# Interface changes in a nanobody designed against a Gp138 N-terminal domain protein

The surface covered by the binder was a patch of strands and loops on the target, a phage protein Gp138 N-terminal domain-containing protein from Pseudomonadota. It combined exposed hydrophobic side chains with acidic and basic ones. The binder was a 116-residue nanobody (VHH). All structures and binding changes described here were predicted by computation, not observed in experiments.

Target sequence: MTLRGVEITIAANEARLQGLRDLLLDVGSGTACVRFFADAERPAFGEASALPMLVELPLAKPCGEIVAGRLRLLARDAAGAMILESGIATWGRIVSAAGALVMDVDVSAEGGDGQIQIPDSTQLYAGGYLTLAPTSYIE

Starting binder sequence: QVQLQESGGGLVQAGGSLRLSCVASGRDFIIIDAVWFRQAPGKERKFVAAILNGRIHYAESVKGRFTISRDNAKNTVHLQMNSLKPEDTAVYYCHSRDFDTGEGYWGKGTQVTVSS

Here is the predicted structure of the unmutated complex.
């Protein structure tokens, strides 16, 4: 929880995460998705990447489950999403099922500090497939 | 049993147009998501255009000139290529994945040659 100087109950935290999932991310006819980018420094929130998108990974619907006070994101396709451009994924943009920007997050390999984590390595190769590590959480 | 086949390639003069098709054969496979890649001799495979999760994406080098579309009735994906340039010369491959099984399929490719 990154609320500065605010402490919340378990019930309040769960309600916040349920709202994020149900009222923002999952609203729309499609699915929410994560768009991955290679910029060495993440752009200011909402601003476009200077580099091409590496891969668009659709999330499940519902896009995740609330586990231990976190929203665990789930990919729609267990086999992953096809990578369009090679590069080192450094950050991601999560858009709702309606295509609206919801959040920008850091990306790391599993075991790192990113909110979205990739098994094995953040080095992506065009024509390959990207999956989510089970440690991909929003807090 | 499931195969993807590209067609519509050929030799064309710069400024001309070609329409590529990618057809899936097999009773269980419906093309929903699809990606076109191309590979010039001695170069790495490059992304061209995609339909993914209902959204369309283009490589910057083809934006405004190429249009990807899907014909659900014929289980076919098309790539309309206009204002062709010699740099578009490549073998064009389509790729799609069966959402039910997770298996990915590549076509054998179709040659596009753009003469100046």
């Amino acid at each position: 929880m990154t609320l500065r100087g605010v402490e919340i109950t378990i019930a309040a935290n769960e309600a916040r995460l349920q709202g994020l999932r149900d009222l923002l991310l999952d609203v729309g006819s499609g699915t929410a998705c994560v768009r991955f980018f290679a910029d060495a420094e993440r752009p200011a929130f909402g601003e476009a990447s200077a580099l091409p998108m590496l891969v668009e990974l659709p999330l499940a619907k519902p896009c995740g489950e609330i586990v231990a006070g976190r929203l665990r994101l789930l990919a729609r396709d267990a086999a992953g999403a096809m990578i369009l451009e090679s590069g080192i994924a450094t950050w991601g943009r999560i858009v709702s099922a309606a295509g609206a920007l919801v959040m920008d997050v850091d990306v790391s390999a599993e075991g790192g500090d990113g909110q979205i984590q990739i098994p094995d390595s953040t080095q992506l190769y065009a024509g390959g497939y990207l999956t989510l590590a089970p440690t991909s959480y929003i807090e | 049993q499931v195969q993807l086949q590209e067609s519509g390639g050929g030799l064309v003069q710069a400024g001309g147009s070609l329409r590529l098709s990618c057809v899936a054969s097999g009773r269980d496979f419906i093309i929903i998501d699809a990606v076109w890649f191309r590979q010039a001799p001695g170069k790495e495979r490059k992304f061209v255009a995609a339909i993914l999760n209902g959204r369309i994406h283009y490589a910057e080098s083809v934006k405004g000139r190429f249009t990807i579309s899907r014909d659900n009735a014929k289980n076919t994906v098309h790539l309309q290529m206009n204002s062709l340039k010699p740099e578009d010369t490549a073998v064009y491959y389509c790729h799609s994945r069966d959402f039910d099984t997770g298996e990915g399929y590549w076509g054998k490719g179709t040659q596009v040659t753009v003469s100046s």

Residues are numbered sequentially along each chain, without an antibody numbering scheme. Initially, binder V35, F37, F47 and W106 covered a hydrophobic patch formed by target M82 and L84. CDR1 reached target R76, CDR2 lay near target T31, E56 and P58, and CDR3 met target G80 and Y129. Each round altered the best design so far, called the parent, and was compared with it.

## Round 1: N53R

Binder N53, in CDR2, hydrogen-bonded to target T31 and R76 and rested against P58. In summary, N53R was a large predicted setback, and the parent was kept. The arginine lost those bonds and lay against target R76, while binder L52 lost contact with target L84. A long, positive side chain probably fitted poorly beside another positive charge.

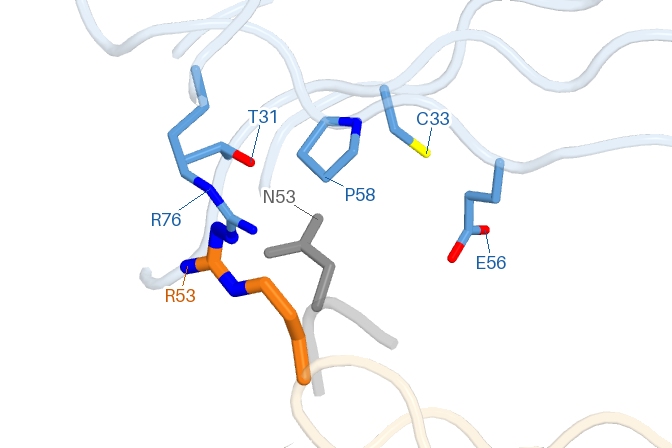
N53R near target T31, P58 and R76, with the old side chain in gray, the new one in orange and target residues in blue. Each close-up shows one of several predicted models, with close polar atoms joined by dashes; only those that persist from model to model count as bonds in the text.

## Round 2: H95Y

Binder H95, in CDR3, touched target M82 and hydrogen-bonded to Y129. Bearing H95Y, the binder was predicted to bind less strongly, so the change was dropped. Tyrosine kept both interactions and packed more against target Y129, but binder V35 lost contact with target M82. The larger ring may have disturbed its neighbours, although the contacts did not clearly explain the result.

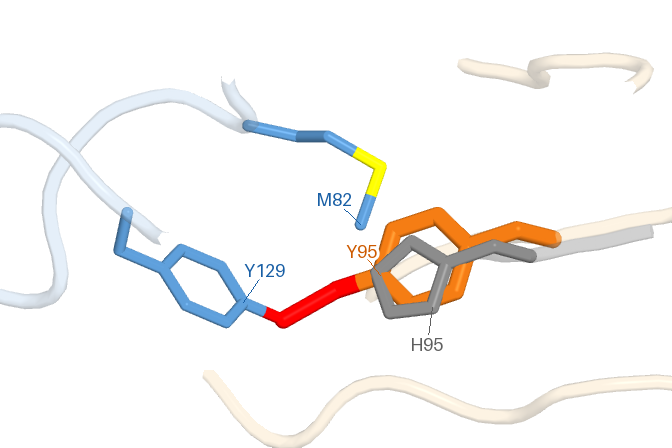
H95Y beside target M82 and Y129.

## Round 3: R97L

The next change was R97L, at a CDR3 arginine that lay against target A79 and Y129 and hydrogen-bonded to the G80 backbone. Predicted binding worsened, and the parent stood. Leucine touched only target D77. Its short, nonpolar side chain could not donate the bond to the backbone, a likely cause of the loss.

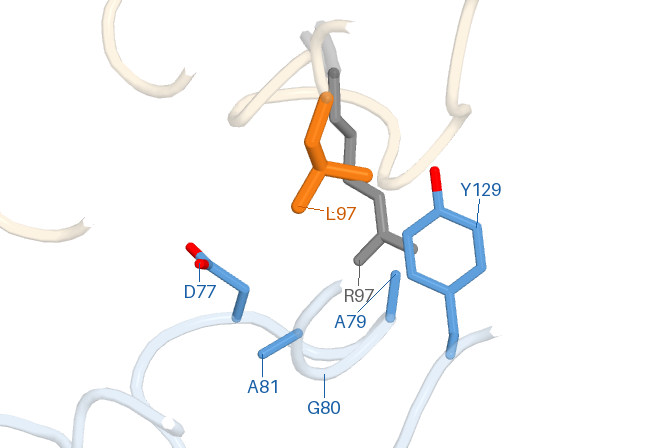
R97L among target D77, A79, G80 and Y129.

## Round 4: R55A

Binder R55, in CDR2, formed a salt bridge with target E56 but sat near the like charge of target R35. Once R55A was introduced, the design became a weaker binder in the model and was set aside. Alanine only grazed target E56, and binder V35 lost contact with target M82. Relieving the repulsion apparently did not compensate for giving up a polar partner for target E56.

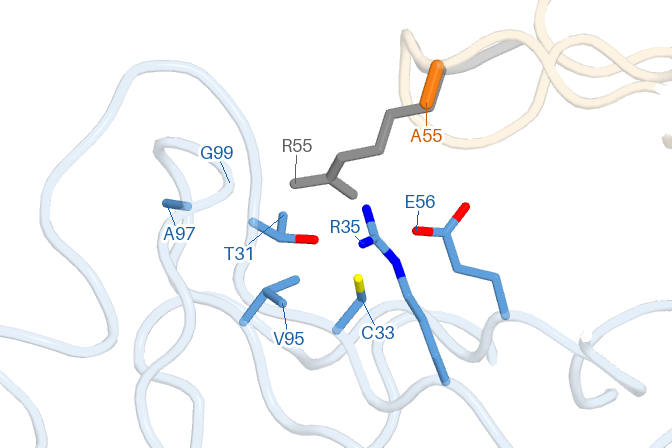
R55A near target R35 and E56.

## Round 5: L52F

Binder L52, in CDR2, rested against target L84. Overall, L52F was a predicted setback and was not retained. Phenylalanine kept that contact, and binder F37 gained one with target G127. The contacts did not account for the decline, though the ring may have been too bulky for this position.

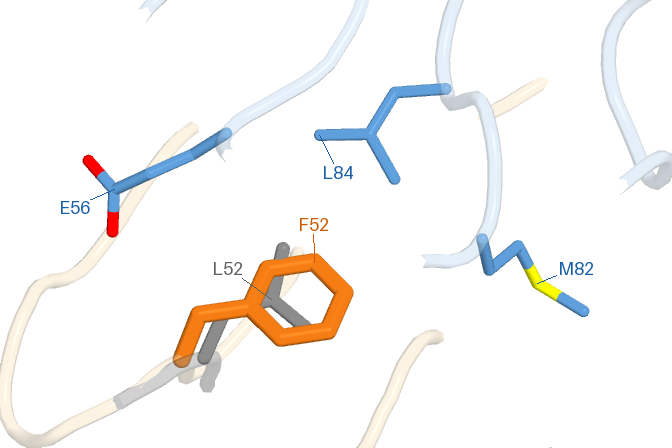
L52F near target E56, M82 and L84.

## Round 6: H57Y

Binder H57, in CDR2, touched target M53 and hydrogen-bonded to E56. With H57Y, the binder was expected to bind more strongly, and this design became the parent. Tyrosine kept both interactions and also packed against target E56. Elsewhere, binder F37 reached target G127, while binder V35 and N53 lost contact with target M82 and P58, respectively. The longer side chain probably covered more surface while still offering the carboxylate a hydrogen bond.

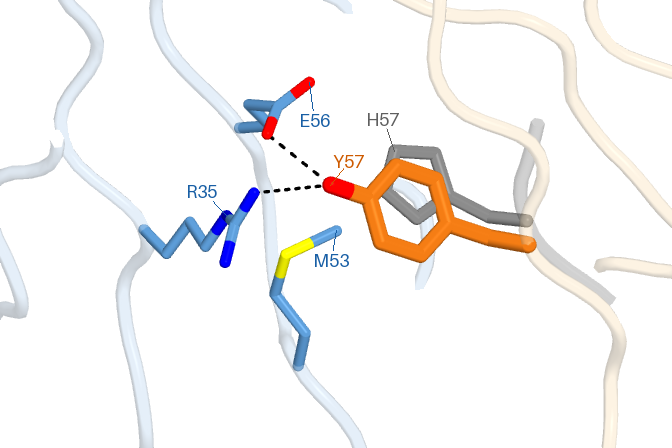
H57Y beside target R35, M53 and E56.

## Round 7: L52V

This round concerned L52V, at the binder leucine that touched target L84. Computed binding improved, and the change was carried forward with H57Y. Valine lay against target E56 and P58 instead, and binder A50 took up contact with target L84. Binder N53 gained a hydrogen bond to target T31, although binder D33 came near the like-charged target D77. Taken with L52F, this suggested that a smaller side chain let CDR2 settle more closely.

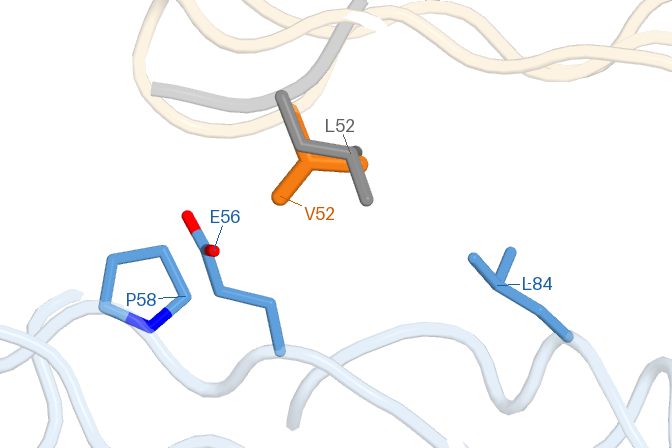
L52V near target E56, P58 and L84.

## Round 8: G104A

Binder G104, in CDR3, made only marginal contact with target Y129. After G104A was introduced, the design became a far weaker binder by prediction, and the parent was kept. The added methyl group pressed against target Y129, which alone did not explain so large a loss. The loop may have needed the close approach or unusual backbone angles that glycine permits.

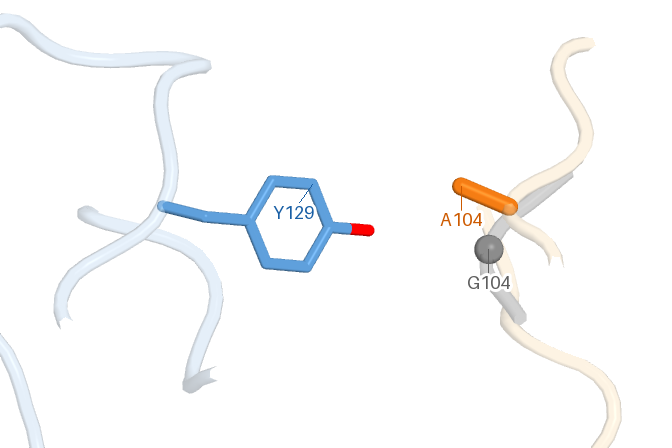
G104A next to target Y129.

## Round 9: Y57F

Binder Y57 lay against target M53 and E56 and hydrogen-bonded to the latter. On balance, Y57F was a computed setback, so tyrosine stayed. Phenylalanine preserved the packing but lost the bond. Since the two residues differ only by a hydroxyl, that bond probably contributed to tyrosine's advantage.

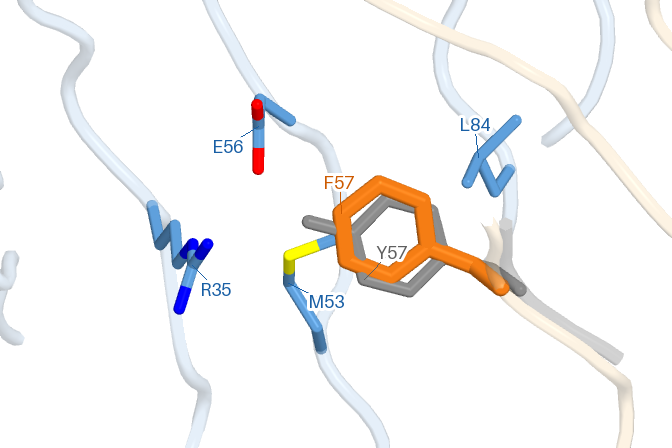
Y57F among target R35, M53, E56 and L84.

## Round 10: G104W

Binder G104, which only skimmed target Y129, was replaced with tryptophan. Carrying G104W, the binder was predicted to bind much less strongly, and the change was discarded. Tryptophan touched target M82 and Y129 and hydrogen-bonded to the G80 backbone. However, binder R97 lost its own bond to that backbone and approached target R76, and both binder H95 and R97 lost packing against target Y129. The ring seemed to displace existing interactions; as with alanine, the site apparently tolerated a side chain poorly.

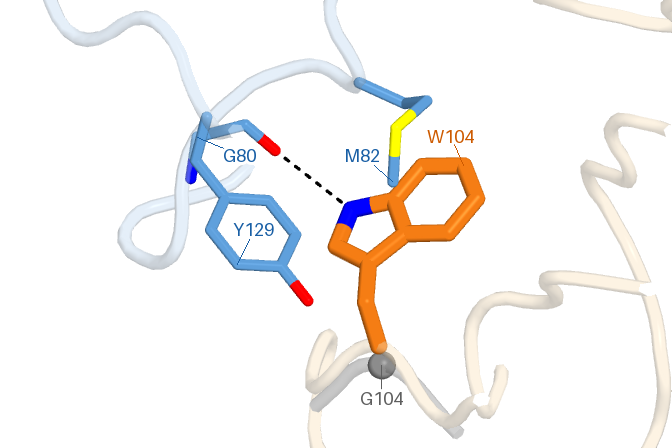
G104W beside target G80, M82 and Y129.

## Round 11: R97Y

The change examined here was R97Y, at the binder arginine that touched target A79 and Y129 and bonded to the G80 backbone. Modelled binding worsened sharply, leaving the parent in place. Tyrosine kept the packing, and binder F99 reached target D77, but the backbone bond disappeared. Leucine had also lacked this bond and the positive charge, suggesting that packing alone could not replace arginine.

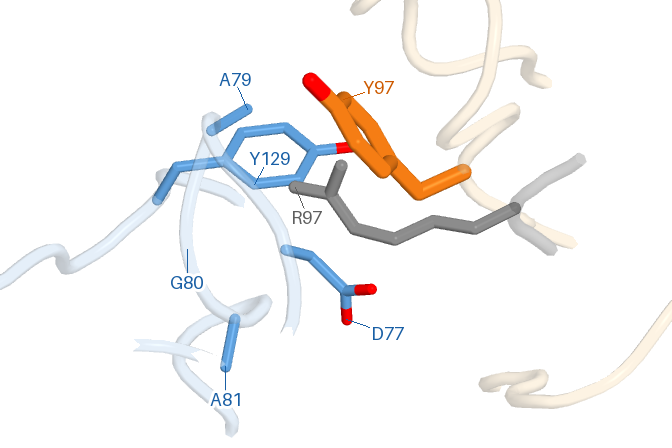
R97Y among target D77, A79, G80 and Y129.

## Round 12: N53L and G104S

Binder N53 hydrogen-bonded to target T31, including its backbone, and touched P58, while binder G104 brushed target Y129. Once N53L and G104S were introduced, the design became a much weaker predicted binder and was dropped. The complex could not be modelled reliably, so the new contacts were unknown. Leucine's side chain cannot form hydrogen bonds and serine removed the glycine, but their effects could not be separated.

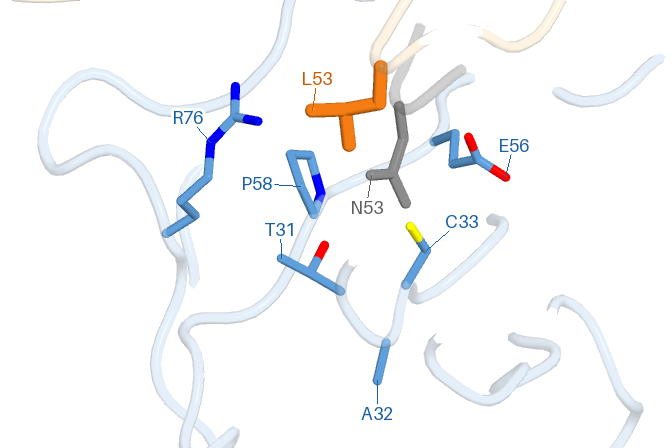
N53L near target T31, E56, P58 and R76.

## Round 13: D33L and H95M

Binder D33, in CDR1, formed a salt bridge with target R76 and lay near D77. Binder H95 touched target M82 and Y129 and hydrogen-bonded to the latter. Together, D33L and H95M were a large predicted setback, and the parent remained. No dependable binding arrangement emerged. Both changes replaced polar groups with hydrophobic ones, and either or both could have been responsible.

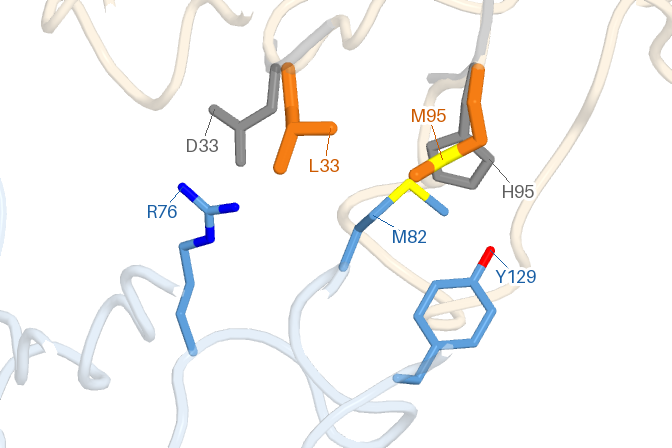
H95M and D33L near target R76, M82 and Y129, with the variant laid onto the parent's pose.

## Round 14: I32M and R55H

Binder I32, in CDR1, scarcely reached target R76, and binder R55 sat near target R35, no longer showing its salt bridge to E56. Bearing I32M and R55H, the binder was predicted to bind more strongly and became the new parent. Methionine lay against target R76, while histidine hydrogen-bonded to target R35 and E56 and packed against the latter. Binder Y57 gained contact with target L84, binder N53 lost a bond to target T31, and binder R97 left target Y129 and neared R76. The largely neutral histidine may have eased repulsion while supplying the polar bonds that alanine could not, but neither change was tested alone.

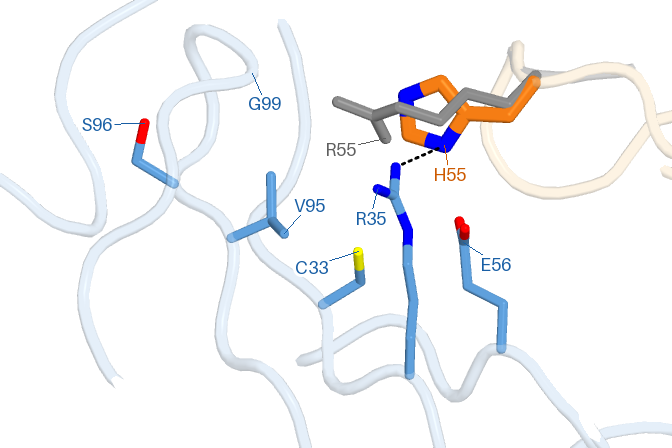
R55H beside target R35 and E56.

## Round 15: N53Q

This round tested N53Q, where the binder asparagine now hydrogen-bonded to target E56 and the T31 backbone and touched P58. Predicted binding declined, and asparagine was retained. Glutamine kept the backbone bond and P58 contact but exchanged the bond to target E56 for another to T31, while binder R97 regained contact with target Y129. As with arginine, the longer side chain may have fitted this polar site less well.

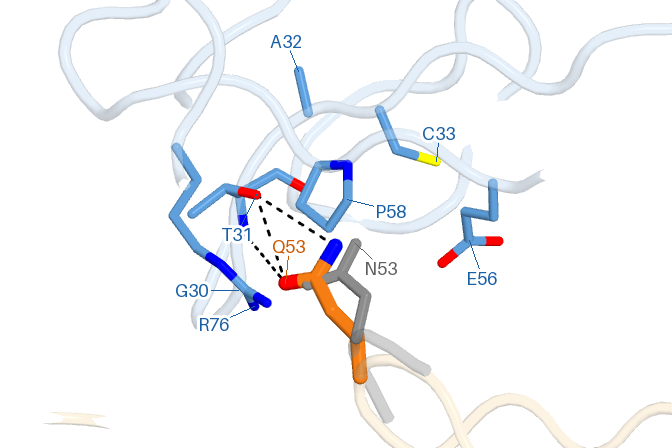
N53Q among target T31, E56, P58 and R76.

## Round 16: V35P and Y57F

Binder V35, in CDR1, rested on target M82 and L84. Binder Y57 hydrogen-bonded to target R35 and E56 and touched M53, E56 and L84. With V35P and Y57F introduced, the design became a far weaker binder in the model and was not adopted. Its placement on the target was too uncertain to assign contacts. Y57F alone had been unfavorable in an earlier parent, and proline may also have distorted the binder's backbone, but the share of each was unknown.

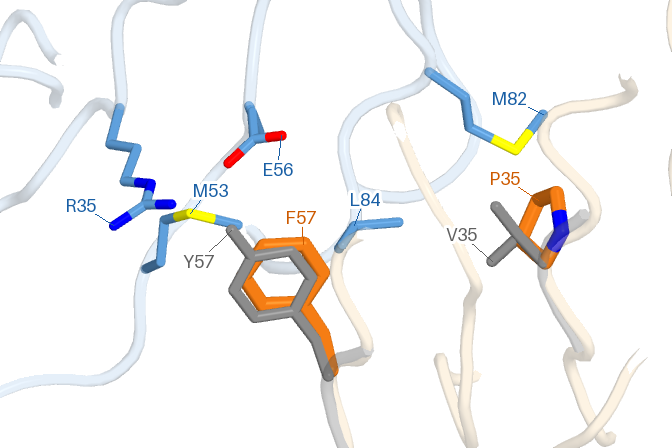
Y57F and V35P near target R35, M53, E56, M82 and L84.

## Final design and target preferences

The best design came from round 14 and carried I32M, L52V, R55H and H57Y. It was predicted to bind far better than the starting design, with a confidently modelled interface.

Final binder sequence: QVQLQESGGGLVQAGGSLRLSCVASGRDFIIMDAVWFRQAPGKERKFVAAIVNGHIYYAESVKGRFTISRDNAKNTVHLQMNSLKPEDTAVYYCHSRDFDTGEGYWGKGTQVTVSS

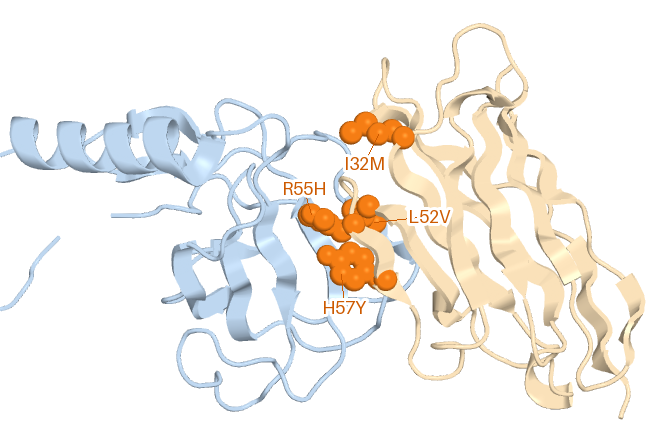
The final complex, with the target in pale blue, the binder in pale orange and side chains that differ from the start as orange spheres.

The predictions favored hydrophobic cover over target M82 and L84, supplied by binder V35, F37, F47, A50 and W106, although none of these was changed alone. Around target T31, R35 and E56, they favored neutral hydrogen-bonding residues in the binder: a short asparagine at 53, a tyrosine with its hydroxyl at 57 and, with less certainty, histidine at 55. A compact valine suited binder position 52. Target R76 was met by binder D33 and M32, whose individual contributions remained unresolved.

In CDR3, the predictions favored H95 bonded to target Y129, R97 bonded to the target G80 backbone and finally salt-bridged to D77, and glycine at 104. They argued against larger rings at binder positions 52 and 95, longer or positive side chains at 53, any side chain at 104, and changes that removed hydrogen bonds at 57 or 97 or left position 55 without a polar group.